Mutations in an antibody Fv directed at a DUF1330 domain-containing protein from Mycobacteriaceae

Target sequence: MHIVPTPQAAEAMVTAMPPGPFVMLNLYRIREVADYSANPELAPPAPVSGRELFERYAAGMESALAKVGAERVFVADAGGCFIGPPEERWDVIQFVRYPSLEAFIALMSSEQVQADLPHRFAMLEDSRVIPMAERPLA

Starting Fv: VH: QVQLQESGAEVMKPGASVKISCKATGYTYANLYIEWVKQRPGHGLEWIGEIEVDDGSTYYNEKFKGKATFTADTSSNTAYMQLSSLTSEDSAVYYCARWGFFPFYWGQGTTLTVSS VL: DIELTQSPATLSVTPGDSVSLSCRASQSVSRVLHWYQQKSHESPRLLIKYASLLESGIPSRFSGSGSGTDFTLSINSVETEDFGMYFCQQNVGNLATFGGGTKLEIK

Predicted complex (target, then binder):
């Protein structure tokens, strides 16, 4: 279960990222029902699906991304692997372009992202967040 | 908005033990790491060690092994540092902190005075 | 342990001066070096993280540079509120150490 970065992964990203724009790959495995067992004080009065919560999270994040000059550049629903372990599944894939490492860190440090983290734990079974250096197409 | 709240100031006799707490409030995460730091006037800041609150894993600066003992209570997101066999050298301000993620947090400090 | 050596130990300056504070690591810490200000009877205040990234709410007159072993905190046009202690910190591999500090004081 990987929902937030480790200190070691944050250190590695800071040391490896070149200056300038980059694209963040996001892979999401979404829970069928949101799980607030780690944060019961934030639980809604009735159970909510993980997908419904995820769509609210994604809509709310759009303005936060715009504030730091980032943009979602690709979003897709996905599923099981054509090539890969038979149990591996990713429900949503998205690419977000950031103008700089500073913009990404500002977003991650923001009050909104920090307030969203308990809900991220509730809606996601697993995730990957992978920084990428965009290459020109031939 | 995570906040780190430390327990209040302590005045202790030499040879006693004291337990300082650090409660994390706000949003609860898996893998909460709490760092402990000592500051004496004229001696700067010294890292004592760290504890992972969820699993109780600890790592100590060798200088403080035998002096400091870390424990945690996962249900309350609280880390504890016990200082044993107190001497005047233990008189200091003790901070808890969380770093290594993009927002860094520091507690307000706990002043310990050891006097005969 | 990775030692951090700060120099000078004390800087006496007039408000409006620009200054640079040095932090030297005994071995490479890459960019994993942070700068703090501390005023009397207060908790450390993070200024710069990861060598050059300005913390939210810190005035733009503060900047950081360096990588590996040699790091600099710069203050462009010191203001009266900037007097106090400045520390560098590294935490490569969860083995944190701090520099001895530089005192910035009014001349």
């Amino acid at each position: 279960m990987h929902i937030v970065p480790t200190p070691q992964a944050a250190e590695a990203m800071v040391t490896a990222m070149p200056p300038g724009p980059f694209v963040m790959l996001n892979l999401y495995r979404i829970r069928e029902v949101a799980d607030y067992s780690a944060n019961p004080e934030l639980a809604p009065p009735a159970p909510v699906s993980g997908r419904e919560l995820f769509e609210r999270y994604a809509a709310g994040m759009e303005s936060a991304l715009a504030k730091v000059g980032a943009e979602r550049v690709f979003v897709a629903d996905a599923g099981g692997c054509f090539i890969g372990p038979p149990e591996e599944r990713w429900d949503v894939i998205q690419f977000v372009r950031y103008p700089s490492l500073e913009a990404f860190i500002a977003l991650m440090s923001s009050e909104q992202v920090q307030a969203d983290l308990p809900h991220r734990f509730a809606m996601l079974e697993d995730s990957r967040v992978i920084p990428m250096a965009e290459r020109p197409l031939a | 908005q995570v906040q780190l709240q430390e327990s209040g100031a302590e005045v202790m006799k030499p040879g006693a033990s004291v337990k300082i707490s650090c409660k994390a409030t706000g949003y609860t995460y898996a893998n909460l790491y709490i760092e402990w730091v000592k500051q004496r006037p004229g001696h700067g800041l010294e890292w004592i060690g760290e504890i992972e609150v969820d699993d109780g894993s600890t790592y100590y600066n060798e200088k403080f092994k035998g002096k400091a003992t870390f424990t945690a209570d996962t249900s309350s997101n609280t880390a504890y540092m016990q200082l044993s066999s107190l001497t005047s050298e233990d008189s200091a301000v003790y901070y808890c902190a969380r770093w290594g993620f993009f927002p860094f947090y520091w507690g307000q400090g706990t002043t310990l005075t050891v006097s005969s | 342990d990775i030692e951090l050596t700060q120099s000078p130990a004390t800087l006496s300056v007039t408000p409006g001066d620009s200054v640079s504070l040095s932090c030297r690591a005994s071995q490479s810490v890459s960019r994993v070096l942070h700068w703090y200000q501390q005023k009397s009877h207060e908790s450390p205040r993070l200024l710069i993280k990861y060598a050059s990234l300005l913390e939210s709410g810190i005035p733009s007159r503060f900047s950081g540079s360096g990588s590996g072993t040699d790091f600099t905190l710069s203050i462009n046009s010191v203001e009266t509120e900037d007097f106090g202690m400045y520390f560098c910190q590294q935490n490569v591999g969860n083995l944190a150490t701090f520099g001895g500090g530089t005192k910035l004081e009014i001349k």

The starting Fv meets the target through its heavy-chain loops. In CDR-H1, VH Thr28 hydrogen-bonds to the target's loop residue Asn39, VH Tyr29 rests on the helical residues Leu117 and Phe121, and VH Ala30 also touches Phe121. Near the target's N-terminus, VH Tyr33 lies against Pro7, while VH Phe101 and VH Phe102 of CDR-H3 meet Pro5 and Ala10, respectively.

Every structure and binding outcome here is computed, and none has been measured. Antibody residues carry the prefix VH or VL and are numbered sequentially along each chain; residues without a prefix belong to the target. Each step mutates the running best, initially the starting Fv, and is compared with it.

1. Valine is put in place of VL Leu53, a CDR-L2 residue with no stable target contact. The result is predicted to be a far better binder and becomes the running best. The Fv shifts on the target, bringing the valine against helical Glu102, Ile105 and Ala106, while VH Phe101 leaves Pro5 for Ala10, Phe104 and Ile105. The shorter side chain may let CDR-L2 approach this helix, with much of the benefit plausibly coming from the new pose.

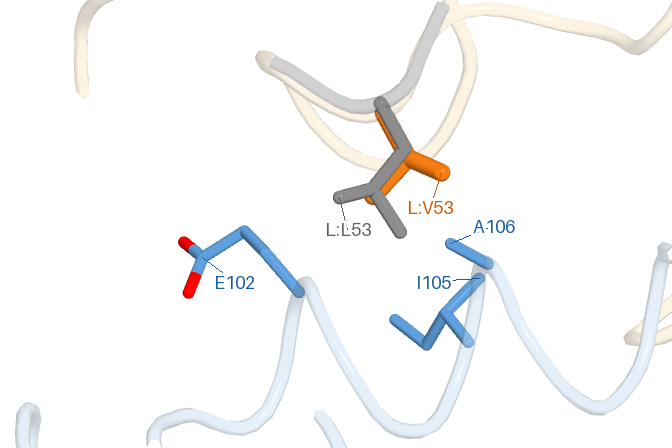
Valine in place of VL Leu53 beside Glu102, Ile105 and Ala106, with the earlier Fv overlaid on the new pose; in all close-ups the old side chain is gray, the new one orange and target residues blue. Throughout, dashed lines are the polar contacts of just the one model drawn; the text goes by what most predictions agree on, which may be fewer bonds.

2. Isoleucine goes in place of VH Tyr29, whose ring lies on Leu117 and Phe121. Once this mutation is made, the Fv is expected to grip more loosely, so tyrosine stays. Isoleucine finds no lasting contact, and VH Phe102 loses Gln114, although contacts appear elsewhere. Hydrophobic character alone seems insufficient here, and the reach and flat face of the ring probably matter.

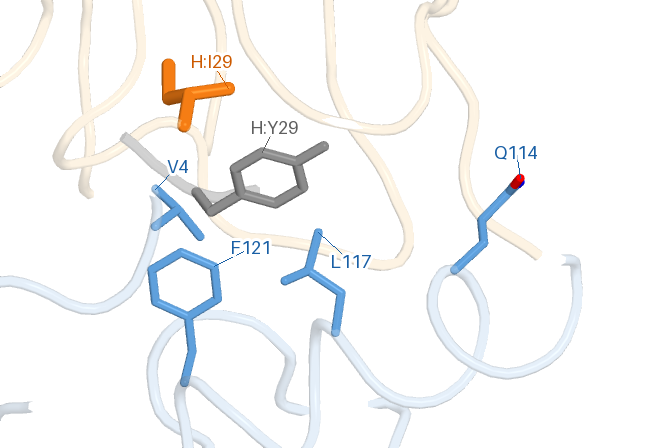
Isoleucine in place of VH Tyr29, shown with Val4, Gln114, Leu117 and Phe121.

3. Glutamine is tried in place of VH Phe102, which now sits among Val4, Pro5, Met108, Gln114 and Leu117. This variant is predicted to bind less well and is set aside. Glutamine keeps none of those contacts, and VL Val53 slips off Ala106. A flexible polar amide is probably a poor filler for this largely nonpolar space.

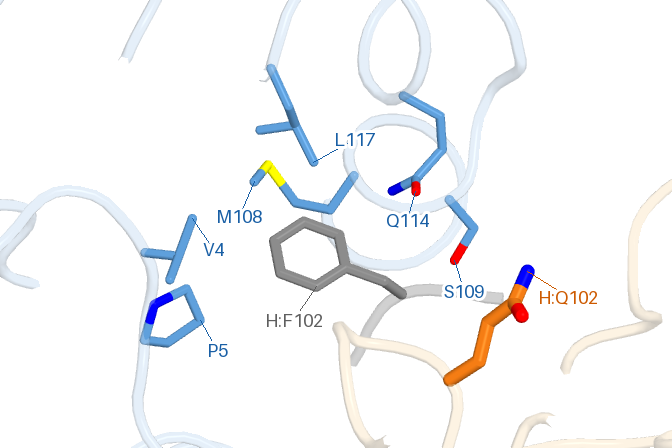
Glutamine in place of VH Phe102, shown with Val4, Pro5, Met108, Ser109, Gln114 and Leu117.

4. Proline is introduced in place of VH Ala30, which only grazes Val4 and Phe121. Relative to the running best, modelled binding improves, and the mutation is kept. Proline nestles against Ile3, Val4 and Phe121. Nearby, VH Tyr27 gains Phe121 and VH Thr28 hydrogen-bonds with Ala38 and Asn39, though VH Tyr29 loses Leu117 and VH Phe102 loses Val4. The ring adds nonpolar surface and may also hold CDR-H1 in a suitable shape.

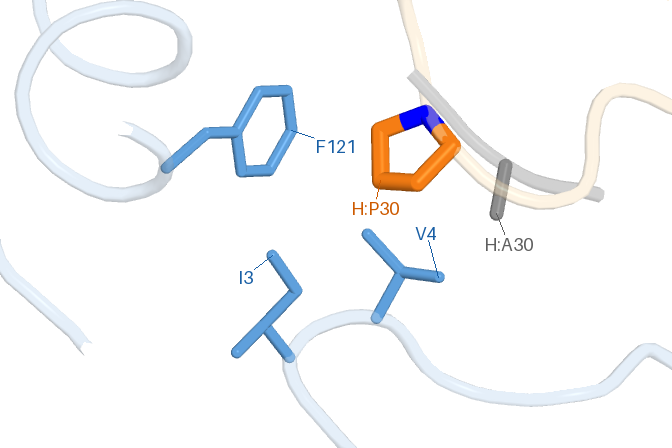
Proline in place of VH Ala30, shown with Ile3, Val4 and Phe121.

5. Glutamine goes in place of VH Asn31, a CDR-H1 residue in slight contact with Val4. The prediction is a roughly neutral change, and asparagine is retained. The longer side chain settles on Val4, and VL Arg31 picks up Leu101. Extending a polar residue toward a nonpolar one apparently offers little.

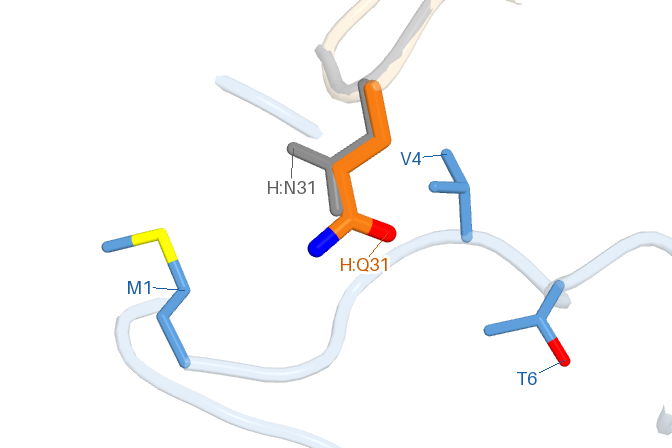
Glutamine in place of VH Asn31, shown with Met1, Val4 and Thr6.

6. Arginine is put in place of VL Tyr50, which lies against Val14 and Ile105 from CDR-L2. With this mutation the computed grip is looser, so the running best stands. Arginine keeps Ile105, forms a salt bridge with Glu102 and hydrogen-bonds to Ser109, but gives up Val14. The pose also shifts, taking VH Tyr27 off Leu117 and Phe121 and breaking the bond from VH Thr28 to Ala38. The new polar contacts seem not to repay the packing lost across the interface.

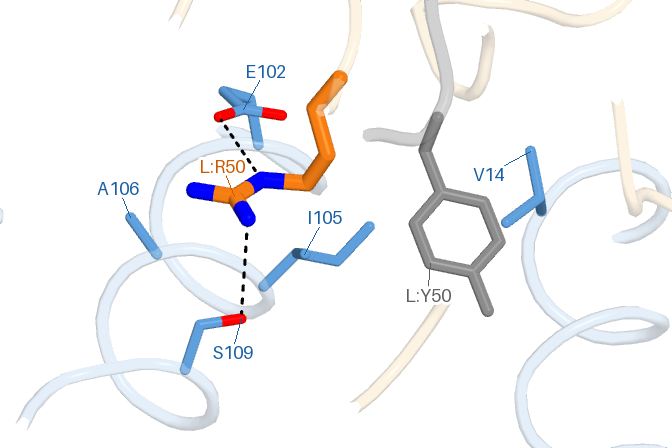
Arginine in place of VL Tyr50, shown with Val14, Glu102, Ile105, Ala106 and Ser109.

7. Lysine is tried in place of VH Phe101, whose ring is surrounded by Ala10, Val14, Phe104, Ile105 and Met108. The variant is predicted to bind far worse and is dropped. Lysine abandons that patch and hydrogen-bonds to the backbone of Pro5, while VH Phe102 trades Pro5 for Ile105. These hydrophobic residues offer nothing to offset a buried charge, which probably explains why the lysine turns away and the ring's packing is lost.

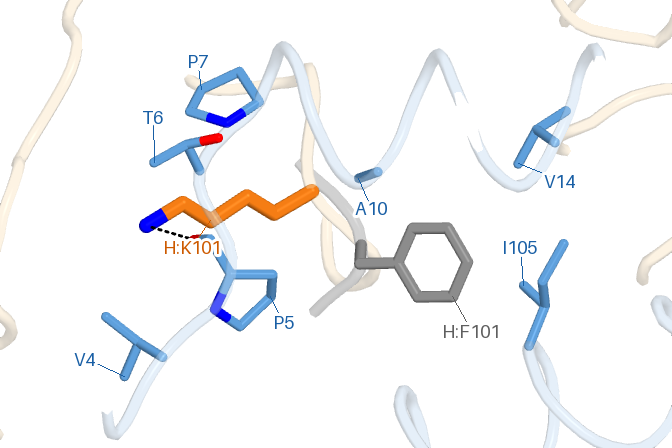
Lysine in place of VH Phe101, shown with Val4, Pro5, Thr6, Pro7, Ala10, Val14 and Ile105.

8. Glutamate goes in place of VH Tyr27, a CDR-H1 residue that hydrogen-bonds to Gln114 and covers Leu117, Pro118 and Phe121. Modelled binding deteriorates, and the tyrosine is kept. Glutamate reaches only Pro118, and VH Pro30 loses Val4. Tyrosine can both cover a nonpolar helix face and bond at its edge, a combination the smaller, charged side chain appears unable to supply.

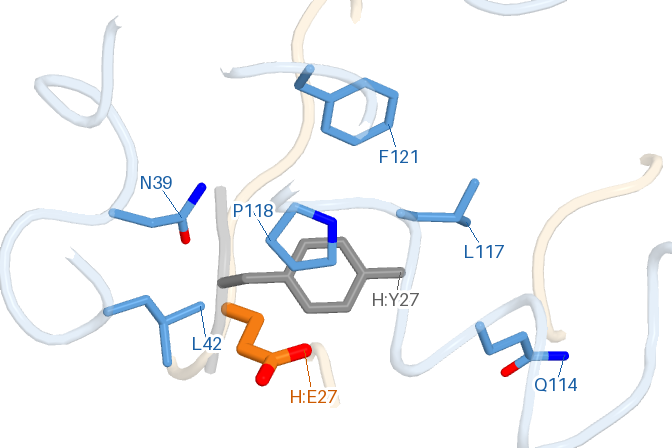
Glutamate in place of VH Tyr27, shown with Asn39, Leu42, Gln114, Leu117, Pro118 and Phe121.

9. Aspartate is introduced in place of VL Gly93, whose backbone in CDR-L3 hydrogen-bonds to Glu11. The predicted effect is about neutral, and glycine remains. The backbone bond survives, as it needs no particular side chain. The added carboxylate sits close to the like charge of Glu11, but any repulsion seems too mild to alter the outcome.

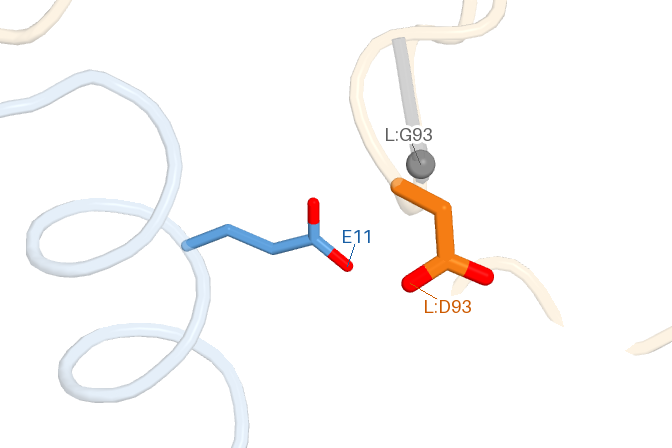
Aspartate in place of VL Gly93, shown with Glu11.

10. Lysine is put in place of VH Thr28, which hydrogen-bonds to the backbone of Ala38 and, through its own backbone, to Asn39. Once this mutation is made, the Fv is expected to hold the target more tightly, and it becomes the running best. The Asn39 bond persists, while the bond to Ala38 gives way to packing. The long lysine stem may cover this loop better, but no salt bridge appears and the contacts do not clearly explain the gain.

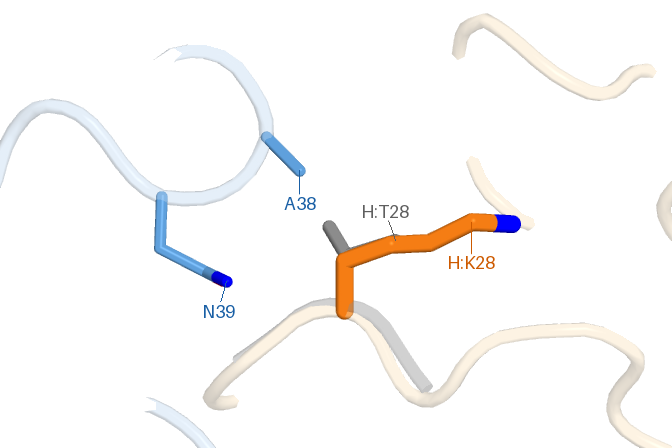
Lysine in place of VH Thr28, shown with Ala38 and Asn39.

11. Glutamine goes in place of VH Gly100, a CDR-H3 residue with no persistent target contact. The variant is predicted to bind better and is carried forward. Glutamine hydrogen-bonds to Gln114 through both backbone and side chain. VH Tyr27 gains a bond to the Gln114 backbone, and VH Trp99 comes onto Pro5 and Thr6. VH Phe101 leaves Ala10, Met13 and Val14, and VH Phe102 now occupies much of that hydrophobic patch. The gain probably reflects both the polar pairing and the repacked loop.

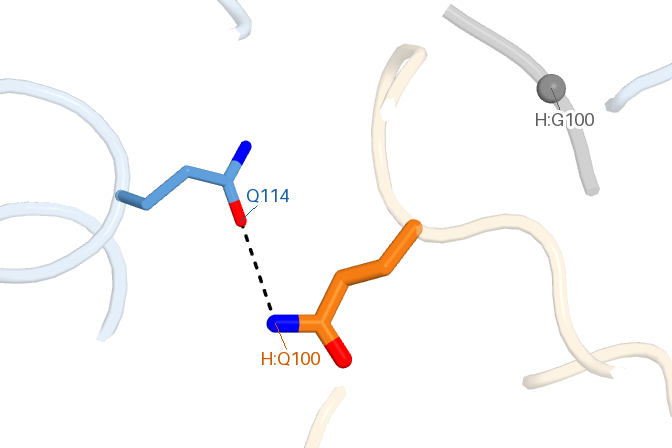
Glutamine in place of VH Gly100 beside Gln114, with the earlier Fv overlaid on the new pose.

12. Glycine is tried in place of VH Tyr33, which rests on Thr6 and Pro7. Predicted binding weakens, leaving the running best unchanged. Glycine makes no stable contact. The backbone-mediated bonds linking VH Tyr27 and VH Gln100 to Gln114 disappear, as does a bond from VH Glu50 to Gln8. Aromatic rings pack well on proline, and this one may also steady the surrounding interface.

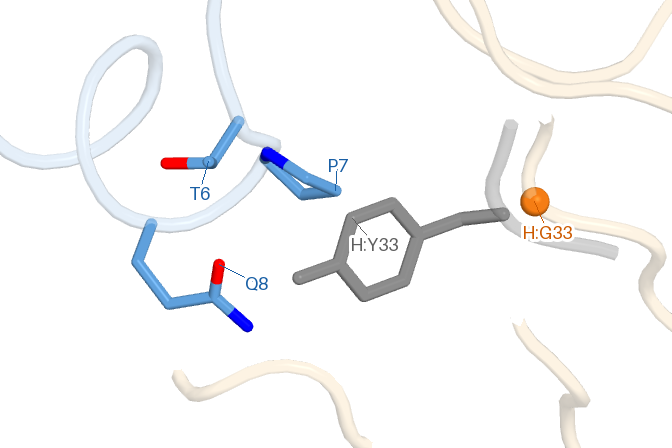
Glycine in place of VH Tyr33, shown with Thr6, Pro7 and Gln8.

13. Methionine is put in place of VH Phe102, which at this stage contacts Ala10, Phe104, Ile105 and Met108. The result is predicted to be a worse binder and is not kept. Methionine touches only Ala10 and Glu11, and VH Tyr27, VH Tyr33 and VH Glu50 lose contacts. Since both polar glutamine and nonpolar methionine fall short here, the position seems to need the bulk and rigid shape of a ring.

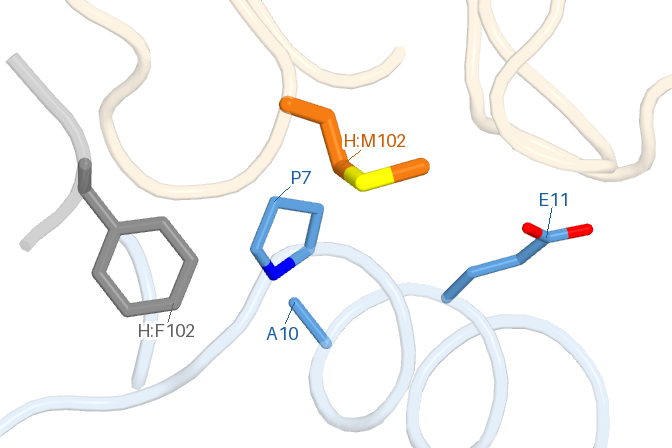
Methionine in place of VH Phe102 with Pro7, Ala10 and Glu11, the earlier Fv being overlaid on the new pose.

14. Arginine goes in place of VH Tyr105, a CDR-H3 residue that just brushes Gln114. With this mutation the modelled grip loosens, so tyrosine stays. Arginine has no lasting target contact. VH Phe101 returns to Ala10, Met13 and Phe104, while the bonds from VH Tyr27 to the Gln114 backbone and from VH Glu50 to Gln8 are lost. The slight direct contact hardly explains the outcome; the tyrosine may instead support the conformation of CDR-H3.

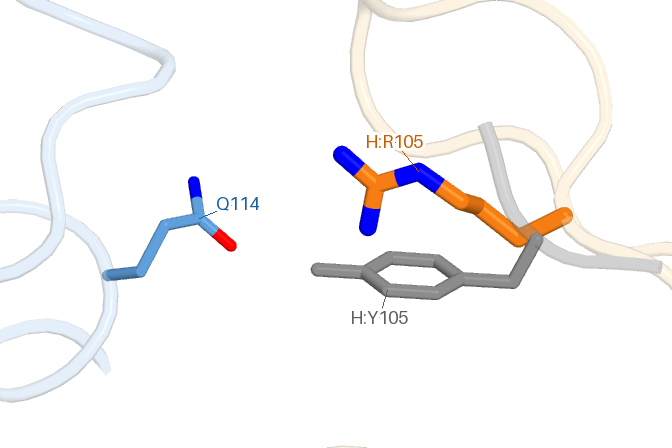
Arginine in place of VH Tyr105, shown with Gln114.

The best design overall is that of step 11. It carries VL Val53, VH Pro30, VH Lys28 and VH Gln100, has a confidently modelled interface, and is predicted to bind far better than the starting Fv.

Final Fv: VH: QVQLQESGAEVMKPGASVKISCKATGYKYPNLYIEWVKQRPGHGLEWIGEIEVDDGSTYYNEKFKGKATFTADTSSNTAYMQLSSLTSEDSAVYYCARWQFFPFYWGQGTTLTVSS VL: DIELTQSPATLSVTPGDSVSLSCRASQSVSRVLHWYQQKSHESPRLLIKYASVLESGIPSRFSGSGSGTDFTLSINSVETEDFGMYFCQQNVGNLATFGGGTKLEIK

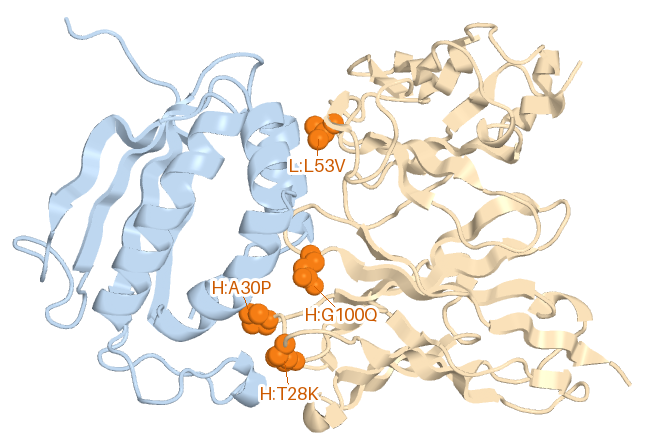
The final complex, with the target in pale blue, the Fv in pale orange and side chains that differ from the start as orange spheres.

For this target, the predictions favor aromatic cover of nonpolar surfaces. VH Phe101 and VH Phe102 share the region formed by Pro5, Ala10, Phe104, Ile105, Met108 and Leu117. VH Tyr27 and VH Tyr29 flank Phe121, VH Tyr33 covers Thr6 and Pro7, and VL Tyr50 spans Val14 and Ile105. Compact nonpolar residues suit the closer approaches, with valine at VL 53 against Glu102 and Ile105, and proline at VH 30 against Ile3, Val4 and Phe121.

Around this core, the predictions favor glutamine at VH 100 to pair with Gln114 and lysine at VH 28 beside Ala38 and Asn39. The final model also joins VL Arg31 to Glu102 by a salt bridge and VL Asn91 to Glu11 by a hydrogen bond, though neither position is tested. VH 31 and VL 93 tolerate the mutations tried without clear benefit. The predictions disfavor charge at VH 101 most strongly, and argue more generally against exchanging interface rings for charged, polar or aliphatic side chains or glycine, even where a salt bridge is gained or the ring makes little direct contact.